Nanobody variants against a Neisseriaceae acetyltransferase

An arginine at the head of a glycine-rich loop marks this site on the target, an acetyltransferase from Neisseriaceae. The site also includes a group of hydrophobic side chains and several acidic ones. The binder is a nanobody (VHH) of 119 residues. All structures and binding outcomes here come from computation, and none is measured.

Target sequence: MQTRIIPLAACPRHIEQLALALHAEWQDFAPWSEMEKIRAYYARCLDGGSLPLAWLAVDGENRLLGSAALKRHDIAELPQYEYWLGDVFVLPEARGRGVGARLIEYALQQAREMALPELYLYTPDVQAVYAKYGWREIETRRHNGEIVSVMRLRLGGREGEAV

Starting nanobody: EVQLVESGGGVVQPGGSLRLSCAASGFTFSKYLMSWVRQAPGKGPEWVSSIFKKGNIAMYADSVKGRFTISRDNSKNTLYLQMNSLRPEDTALYYCAKDRRGWDGFYRSSQGTLVTVSS

Predicted complex (target, then binder):
Amino acid sequence: MQTRIIPLAACPRHIEQLALALHAEWQDFAPWSEMEKIRAYYARCLDGGSLPLAWLAVDGENRLLGSAALKRHDIAELPQYEYWLGDVFVLPEARGRGVGARLIEYALQQAREMALPELYLYTPDVQAVYAKYGWREIETRRHNGEIVSVMRLRLGGREGEAV
Amino acid sequence: EVQLVESGGGVVQPGGSLRLSCAASGFTFSKYLMSWVRQAPGKGPEWVSSIFKKGNIAMYADSVKGRFTISRDNSKNTLYLQMNSLRPEDTALYYCAKDRRGWDGFYRSSQGTLVTVSS
Repeated sequence: MQTRIIPLAACPRHIEQLALALHAEWQDFAPWSEMEKIRAYYARCLDGGSLPLAWLAVDGENRLLGSAALKRHDIAELPQYEYWLGDVFVLPEARGRGVGARLIEYALQQAREMALPELYLYTPDVQAVYAKYGWREIETRRHNGEIVSVMRLRLGGREGEAV
Repeated sequence: EVQLVESGGGVVQPGGSLRLSCAASGFTFSKYLMSWVRQAPGKGPEWVSSIFKKGNIAMYADSVKGRFTISRDNSKNTLYLQMNSLRPEDTALYYCAKDRRGWDGFYRSSQGTLVTVSS
């Protein structure tokens, strides 16, 4: 079955299924604890002109497999880190098929096309996955009741070239 | 350290039943979605079933729906898989997996338990 990555805006009807799945797994984190808030977040992702932006992984029958987002300030207490890869999620039934890699690679392509200078993420337990793409841990901290690694990937954005 | 210990595998005839158990330790079991995954000889891992942290929602691969039932007891940190109407194609190494906060892939720290369905 072929995995395709499409903008959320191309298939907004998947928002409800995605929101339900995220709520079921992440409801102990405040952004994901209430369905109305999740729906409102993804409604903001439908604007194709600014962050946050979200993408879906779908199969050949246009069934939802997963999602990812580029967003600003995913950890509000760290305002020095502006651009983040976040909300990387693969539905349980779609795991183990490389969908996560497709989402990461697509998000990186988008970040480079947007000329982002660097991209942050945080993860409690899959640091090795992101290290393969060049992310490096820059600090650890408690966030949402867990110890997470904050990781940075330098993209060589235009900011470093504009003097 | 996360530890998962499976038990309950064995040899059964087609149409038979087995109940698998997975004892968990080293993490807060009740905060994670848990899954059963199987790997048949010469094949890659295949997702079988998942159950959400409260035990109120379960999902199944089409190949096992109606025959397998996943459950959990959060007070005992234990995950279960009741397998009924077993078929030869269910022969595989079965292991439980802790959710990686929605990430693609399975965290496994165990050898699994072997299920063989043959006459």

Numbering is sequential along each chain and follows no antibody scheme, so the target's arginine is R95. Each mutant is built on the running best and compared with it, beginning with the starting nanobody.

The mutant D104Q is predicted to be destabilizing for binding. Binder D104, in the CDR3 loop, lies against target V90, V99 and G100 and hydrogen-bonds to the backbone of target G96, G98, V99 and G100. With glutamine, the model finds no reliable binding pose. Glycine-rich loops often cradle an anion with their backbone NH groups, and a longer, neutral amide is probably a poor substitute for the carboxylate.

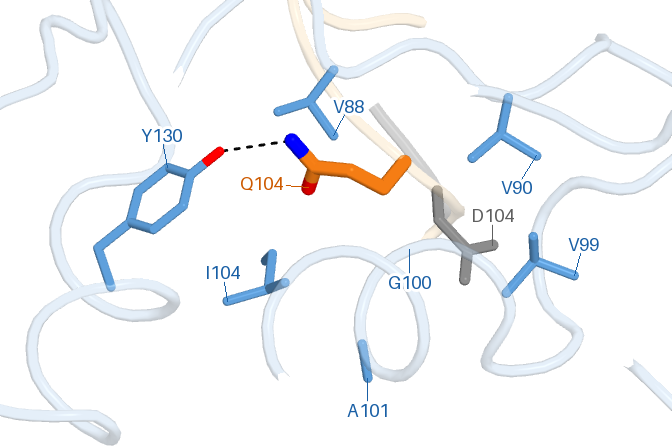
D104Q, with the old side chain in gray, the new one in orange and target residues, including V90, V99 and G100, in blue. Dashes in these pictures mark polar contacts in a single prediction; some don't hold up in repeat predictions, and the text doesn't count them.

G102E, when placed in the running best, shifts predicted binding unfavorably. Binder G102, also in CDR3, forms a main-chain hydrogen bond with the backbone of target V90, whereas the mutant cannot be placed with confidence. Such a close approach may leave little room for a side chain.

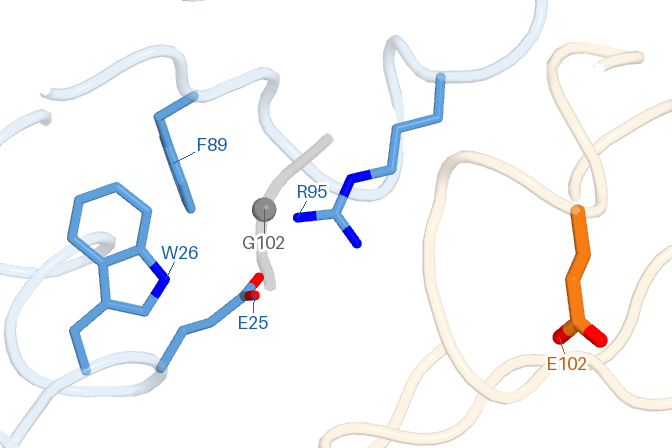
G102E laid onto the earlier design's pose, beside target E25, W26, F89 and R95.

With R100Y + G102Q, the binder is expected to bind the target less readily. Binder R100 hydrogen-bonds to the backbone of target D125 and rests on target V126, while binder G102 pairs with target V90. Once both are replaced, the pose is uncertain, and the loss cannot be assigned to either substitution alone.

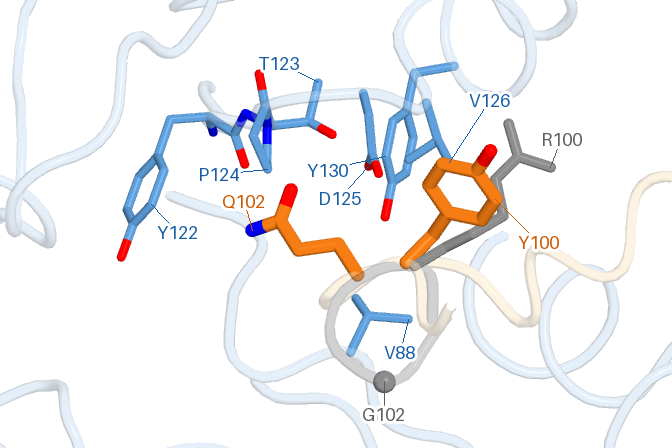
R100Y + G102Q laid onto the earlier design's pose, near target V88, D125 and V126.

What G102L produces is weaker predicted binding. The glycine's backbone pairing with target V90 gives way to a poorly defined complex. Since a hydrophobic side chain loses ground as the acidic one does, bulk or the loss of glycine's backbone freedom is a likelier cause than charge.

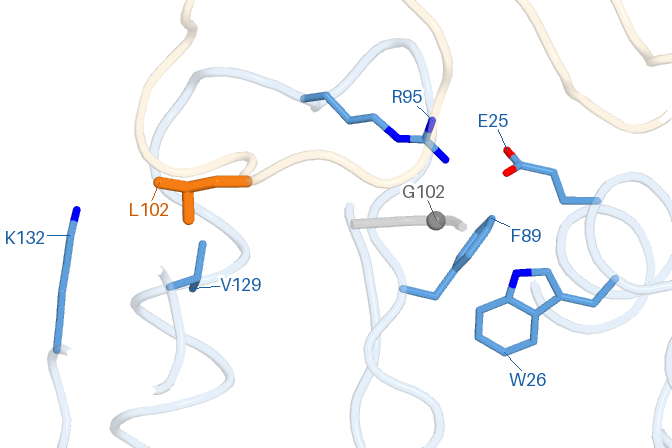
G102L laid onto the earlier design's pose, with target E25, W26, F89 and R95.

The R101M variant is likely to bind the target less avidly than the running best. In CDR3, binder R101 leans on target F29 and forms a salt bridge with target E146. The mutant has no dependable pose. Methionine keeps a long, flexible chain but offers no good partner for a carboxylate, which may explain the loss.

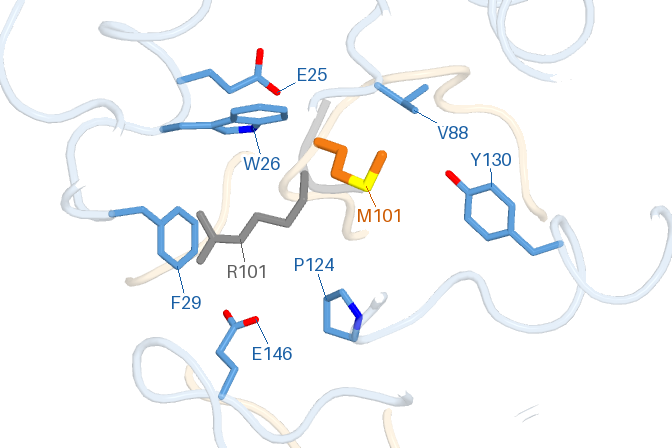
R101M among target residues including W26, F29, P124 and E146.

The substitution D99Y is computed to destabilize binding. Binder D99, near the start of CDR3, forms a salt bridge with target R95 but also sits close to the like charge of target E25. Tyrosine removes the charge behind both interactions, and the binder's placement becomes unclear. A small acid seems to suit this spot better than a large ring, despite the repulsion.

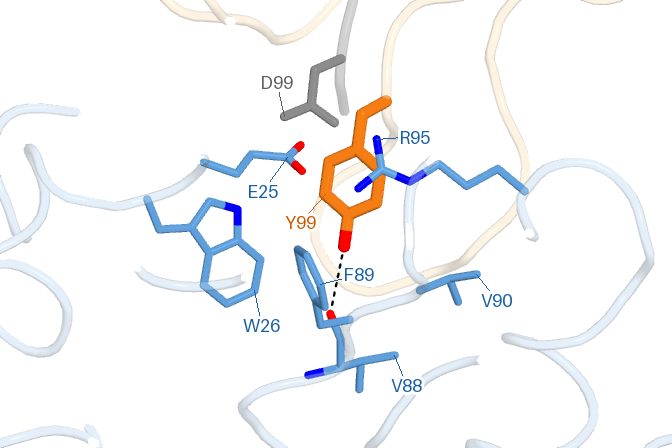
D99Y with target E25, W26, F89 and R95 around it.

Placing R101Y in the running best moves modelled binding in an unfavorable direction. Arginine's contacts with target F29 and E146 are again exchanged for an unresolved pose. Tyrosine could in principle stack on a ring and donate a hydrogen bond, so its size or geometry may be at fault, as may the missing charge.

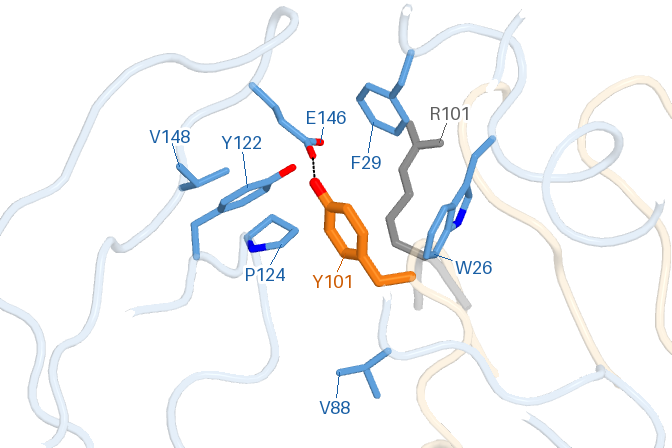
R101Y near target F29, Y122, P124 and E146.

Carrying F106W, the binder is predicted to bind the target more readily. Binder F106, toward the end of CDR3, lies against target R95, and tryptophan keeps that contact while also reaching target P92. Aromatic faces pair well with both arginine and proline, and the broader, more electron-rich ring plausibly makes better use of this surface. This mutant becomes the running best.

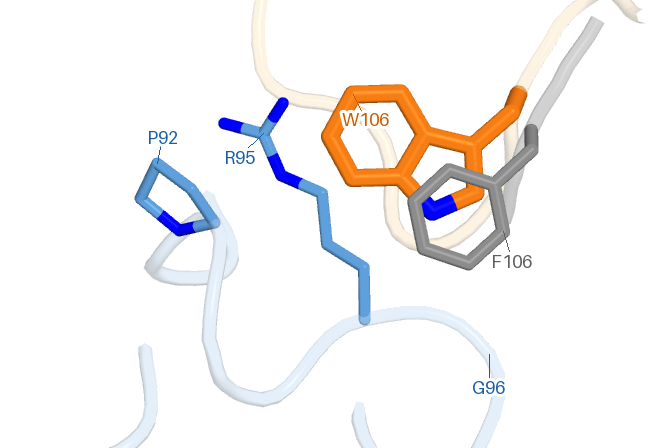
F106W beside target P92, R95 and G96.

R100N results in weaker computed binding. In the running best, binder R100 touches target D125 and V126, with a salt bridge to D125 and a hydrogen bond to its backbone. Asparagine retains only the V126 contact, and is probably too short and polar to cover this patch well.

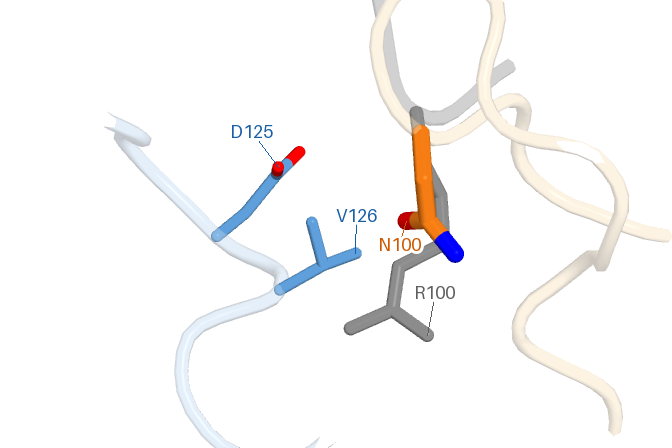
R100N next to target D125 and V126.

The R100L variant is expected to bind more avidly than the running best. Leucine also gives up the salt bridge and the hydrogen bond, but it stays in contact with both target D125 and V126. Set beside asparagine, this suggests that nonpolar coverage matters more here than charge pairing. R100L is carried forward along with F106W.

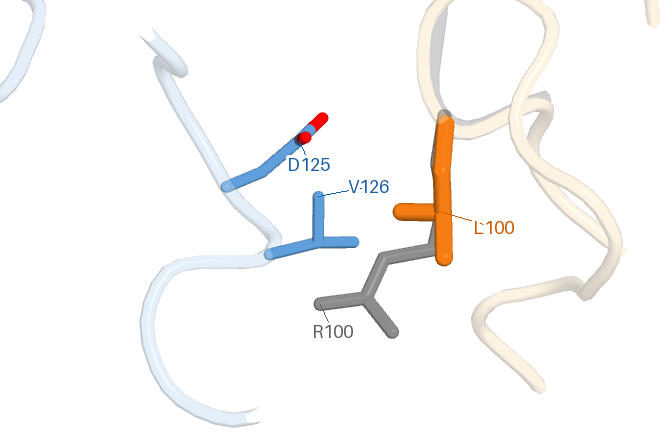
R100L next to target D125 and V126.

The mutant G102I is predicted to be strongly destabilizing for binding. Where glycine bonds to the backbone of target V90, isoleucine yields no trustworthy arrangement of the two proteins. Its branch close to the main chain would be especially awkward in a tight space, in keeping with the other substitutions at this position.

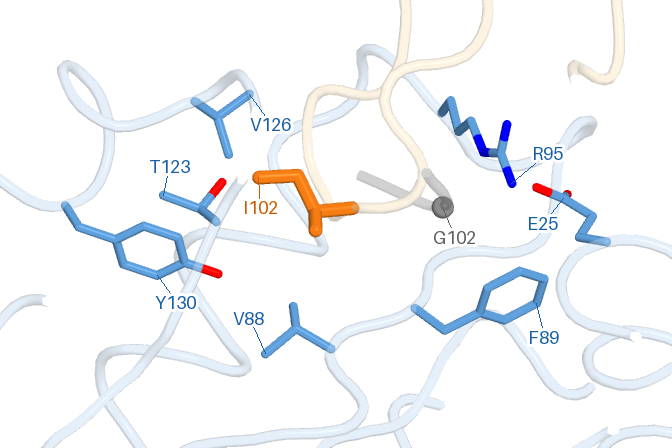
G102I laid onto the earlier design's pose, among target E25, V88, F89 and R95.

W103V, introduced into the running best, shifts predicted binding sharply for the worse. Binder W103, in the middle of CDR3, nestles among target V88, G100, I104, V126 and V129, and its backbone hydrogen-bonds to target R95. Valine keeps only the V88 contact. Elsewhere, binder Y32 gains a hydrogen bond to target D125, and binder D104 loses its main-chain bond to target G96. Valine is hydrophobic but apparently much too small to fill this pocket.

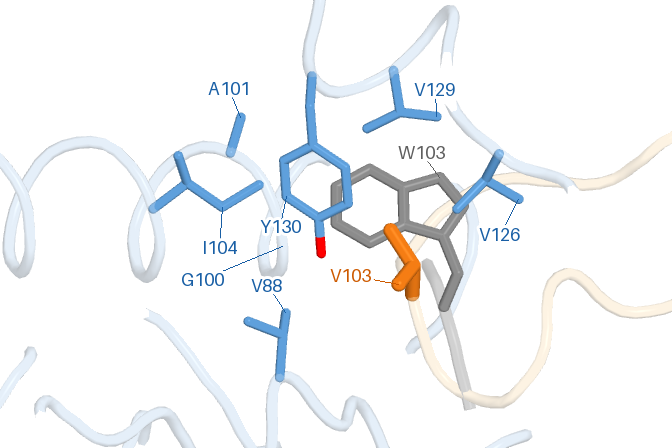
W103V surrounded by target V88, G100, I104, V126 and V129.

With D104G + G105K, the modelled binder binds the target far less readily. Binder D104 is extensively hydrogen-bonded to the target's glycine-rich loop, while binder G105 only grazes target R95. The mutant settles into no convincing pose. Losing the carboxylate is a likely cause, given D104Q, but a lysine near target R95 could also contribute.

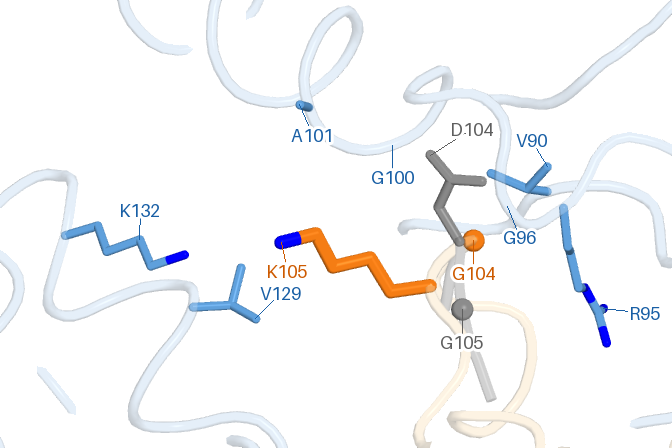
D104G + G105K near target V90, R95, G96 and G100.

What Y32H + R101H produces is tighter predicted binding. Binder Y32, in CDR1, only brushes target E146 in the running best, and H32 makes no lasting contact. At binder position 101, histidine gives up the salt bridge to target E146 and a backbone hydrogen bond to target W26. It keeps the contact with target F29, fits against target P124, D125 and E146, and hydrogen-bonds to both acids. Meanwhile, binder D99 loses its salt bridge with target R95, and binder D104 its main-chain bond to target G96. The contacts hint that a compact polar ring suits position 101, but neither substitution is tested alone. Both enter the running best.

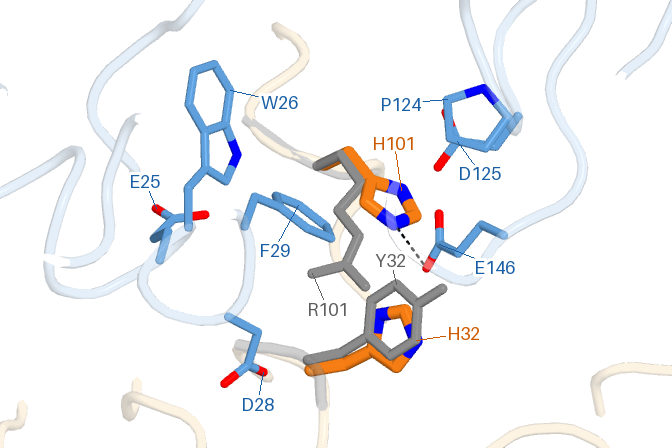
Y32H + R101H with target W26, F29, P124, D125 and E146.

The I57V + W106Y variant is predicted to bind more avidly than the running best. Binder I57, in the CDR2 region, has no consistent contact, and valine just reaches target A24. Binder W106 at this stage lies on target R95 and G96, while tyrosine meets only R95. Elsewhere, binder S50 gains contact with target P92, binder K54 meets target Q27, and binder D99 recovers its salt bridge with target R95. Binder L33 and D104 lose their packing against target E25 and G98, respectively. These scattered changes do not clearly explain the gain or single out either substitution. Both are kept.

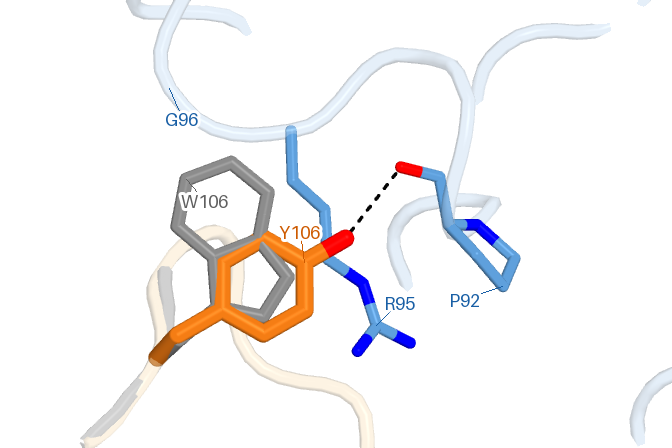
W106Y beside target P92, R95 and G96.

The overall best design differs from the start by Y32H + I57V + R100L + R101H + F106Y. It ranks far above the starting nanobody in predicted binding, and its interface is modelled with confidence.

Final nanobody: EVQLVESGGGVVQPGGSLRLSCAASGFTFSKHLMSWVRQAPGKGPEWVSSIFKKGNVAMYADSVKGRFTISRDNSKNTLYLQMNSLRPEDTALYYCAKDLHGWDGYYRSSQGTLVTVSS

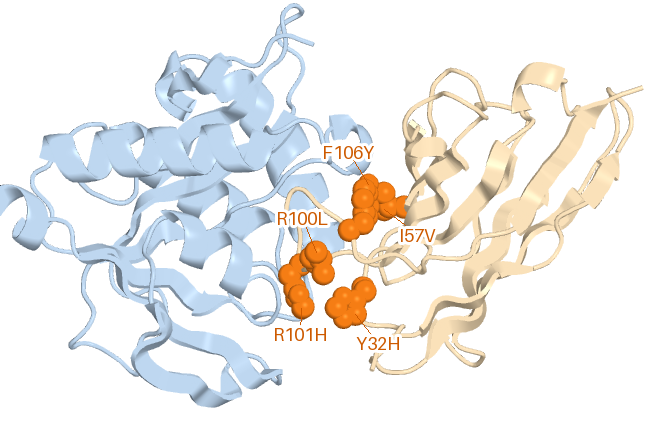
The whole final complex, with the target in pale blue, the binder in pale orange and the side chains that differ from the start as orange spheres.

Against this target, the predictions favor an interface carried by binder residues 99 to 106. At its core are a glycine at 102 for backbone pairing with target V90, a tryptophan at 103 to fill the hydrophobic pocket, and an aspartate at 104 for the glycine-rich loop. Around these, they favor aspartate at 99 and an aromatic ring at 106, both facing target R95, and leucine at 100 over target D125 and V126. Position 101 appears to need a well-fitted polar partner for target E146, either arginine or, alongside H32, histidine. Outside CDR3, binder L33, W47, S50 and M59 gather around target P92, and binder K53 and K54 pair with target D28, though none of these is varied. The predictions disfavor adding a side chain at binder position 102, shrinking 103, removing the acid at 99 or 104, and placing asparagine at 100 or methionine or tyrosine at 101.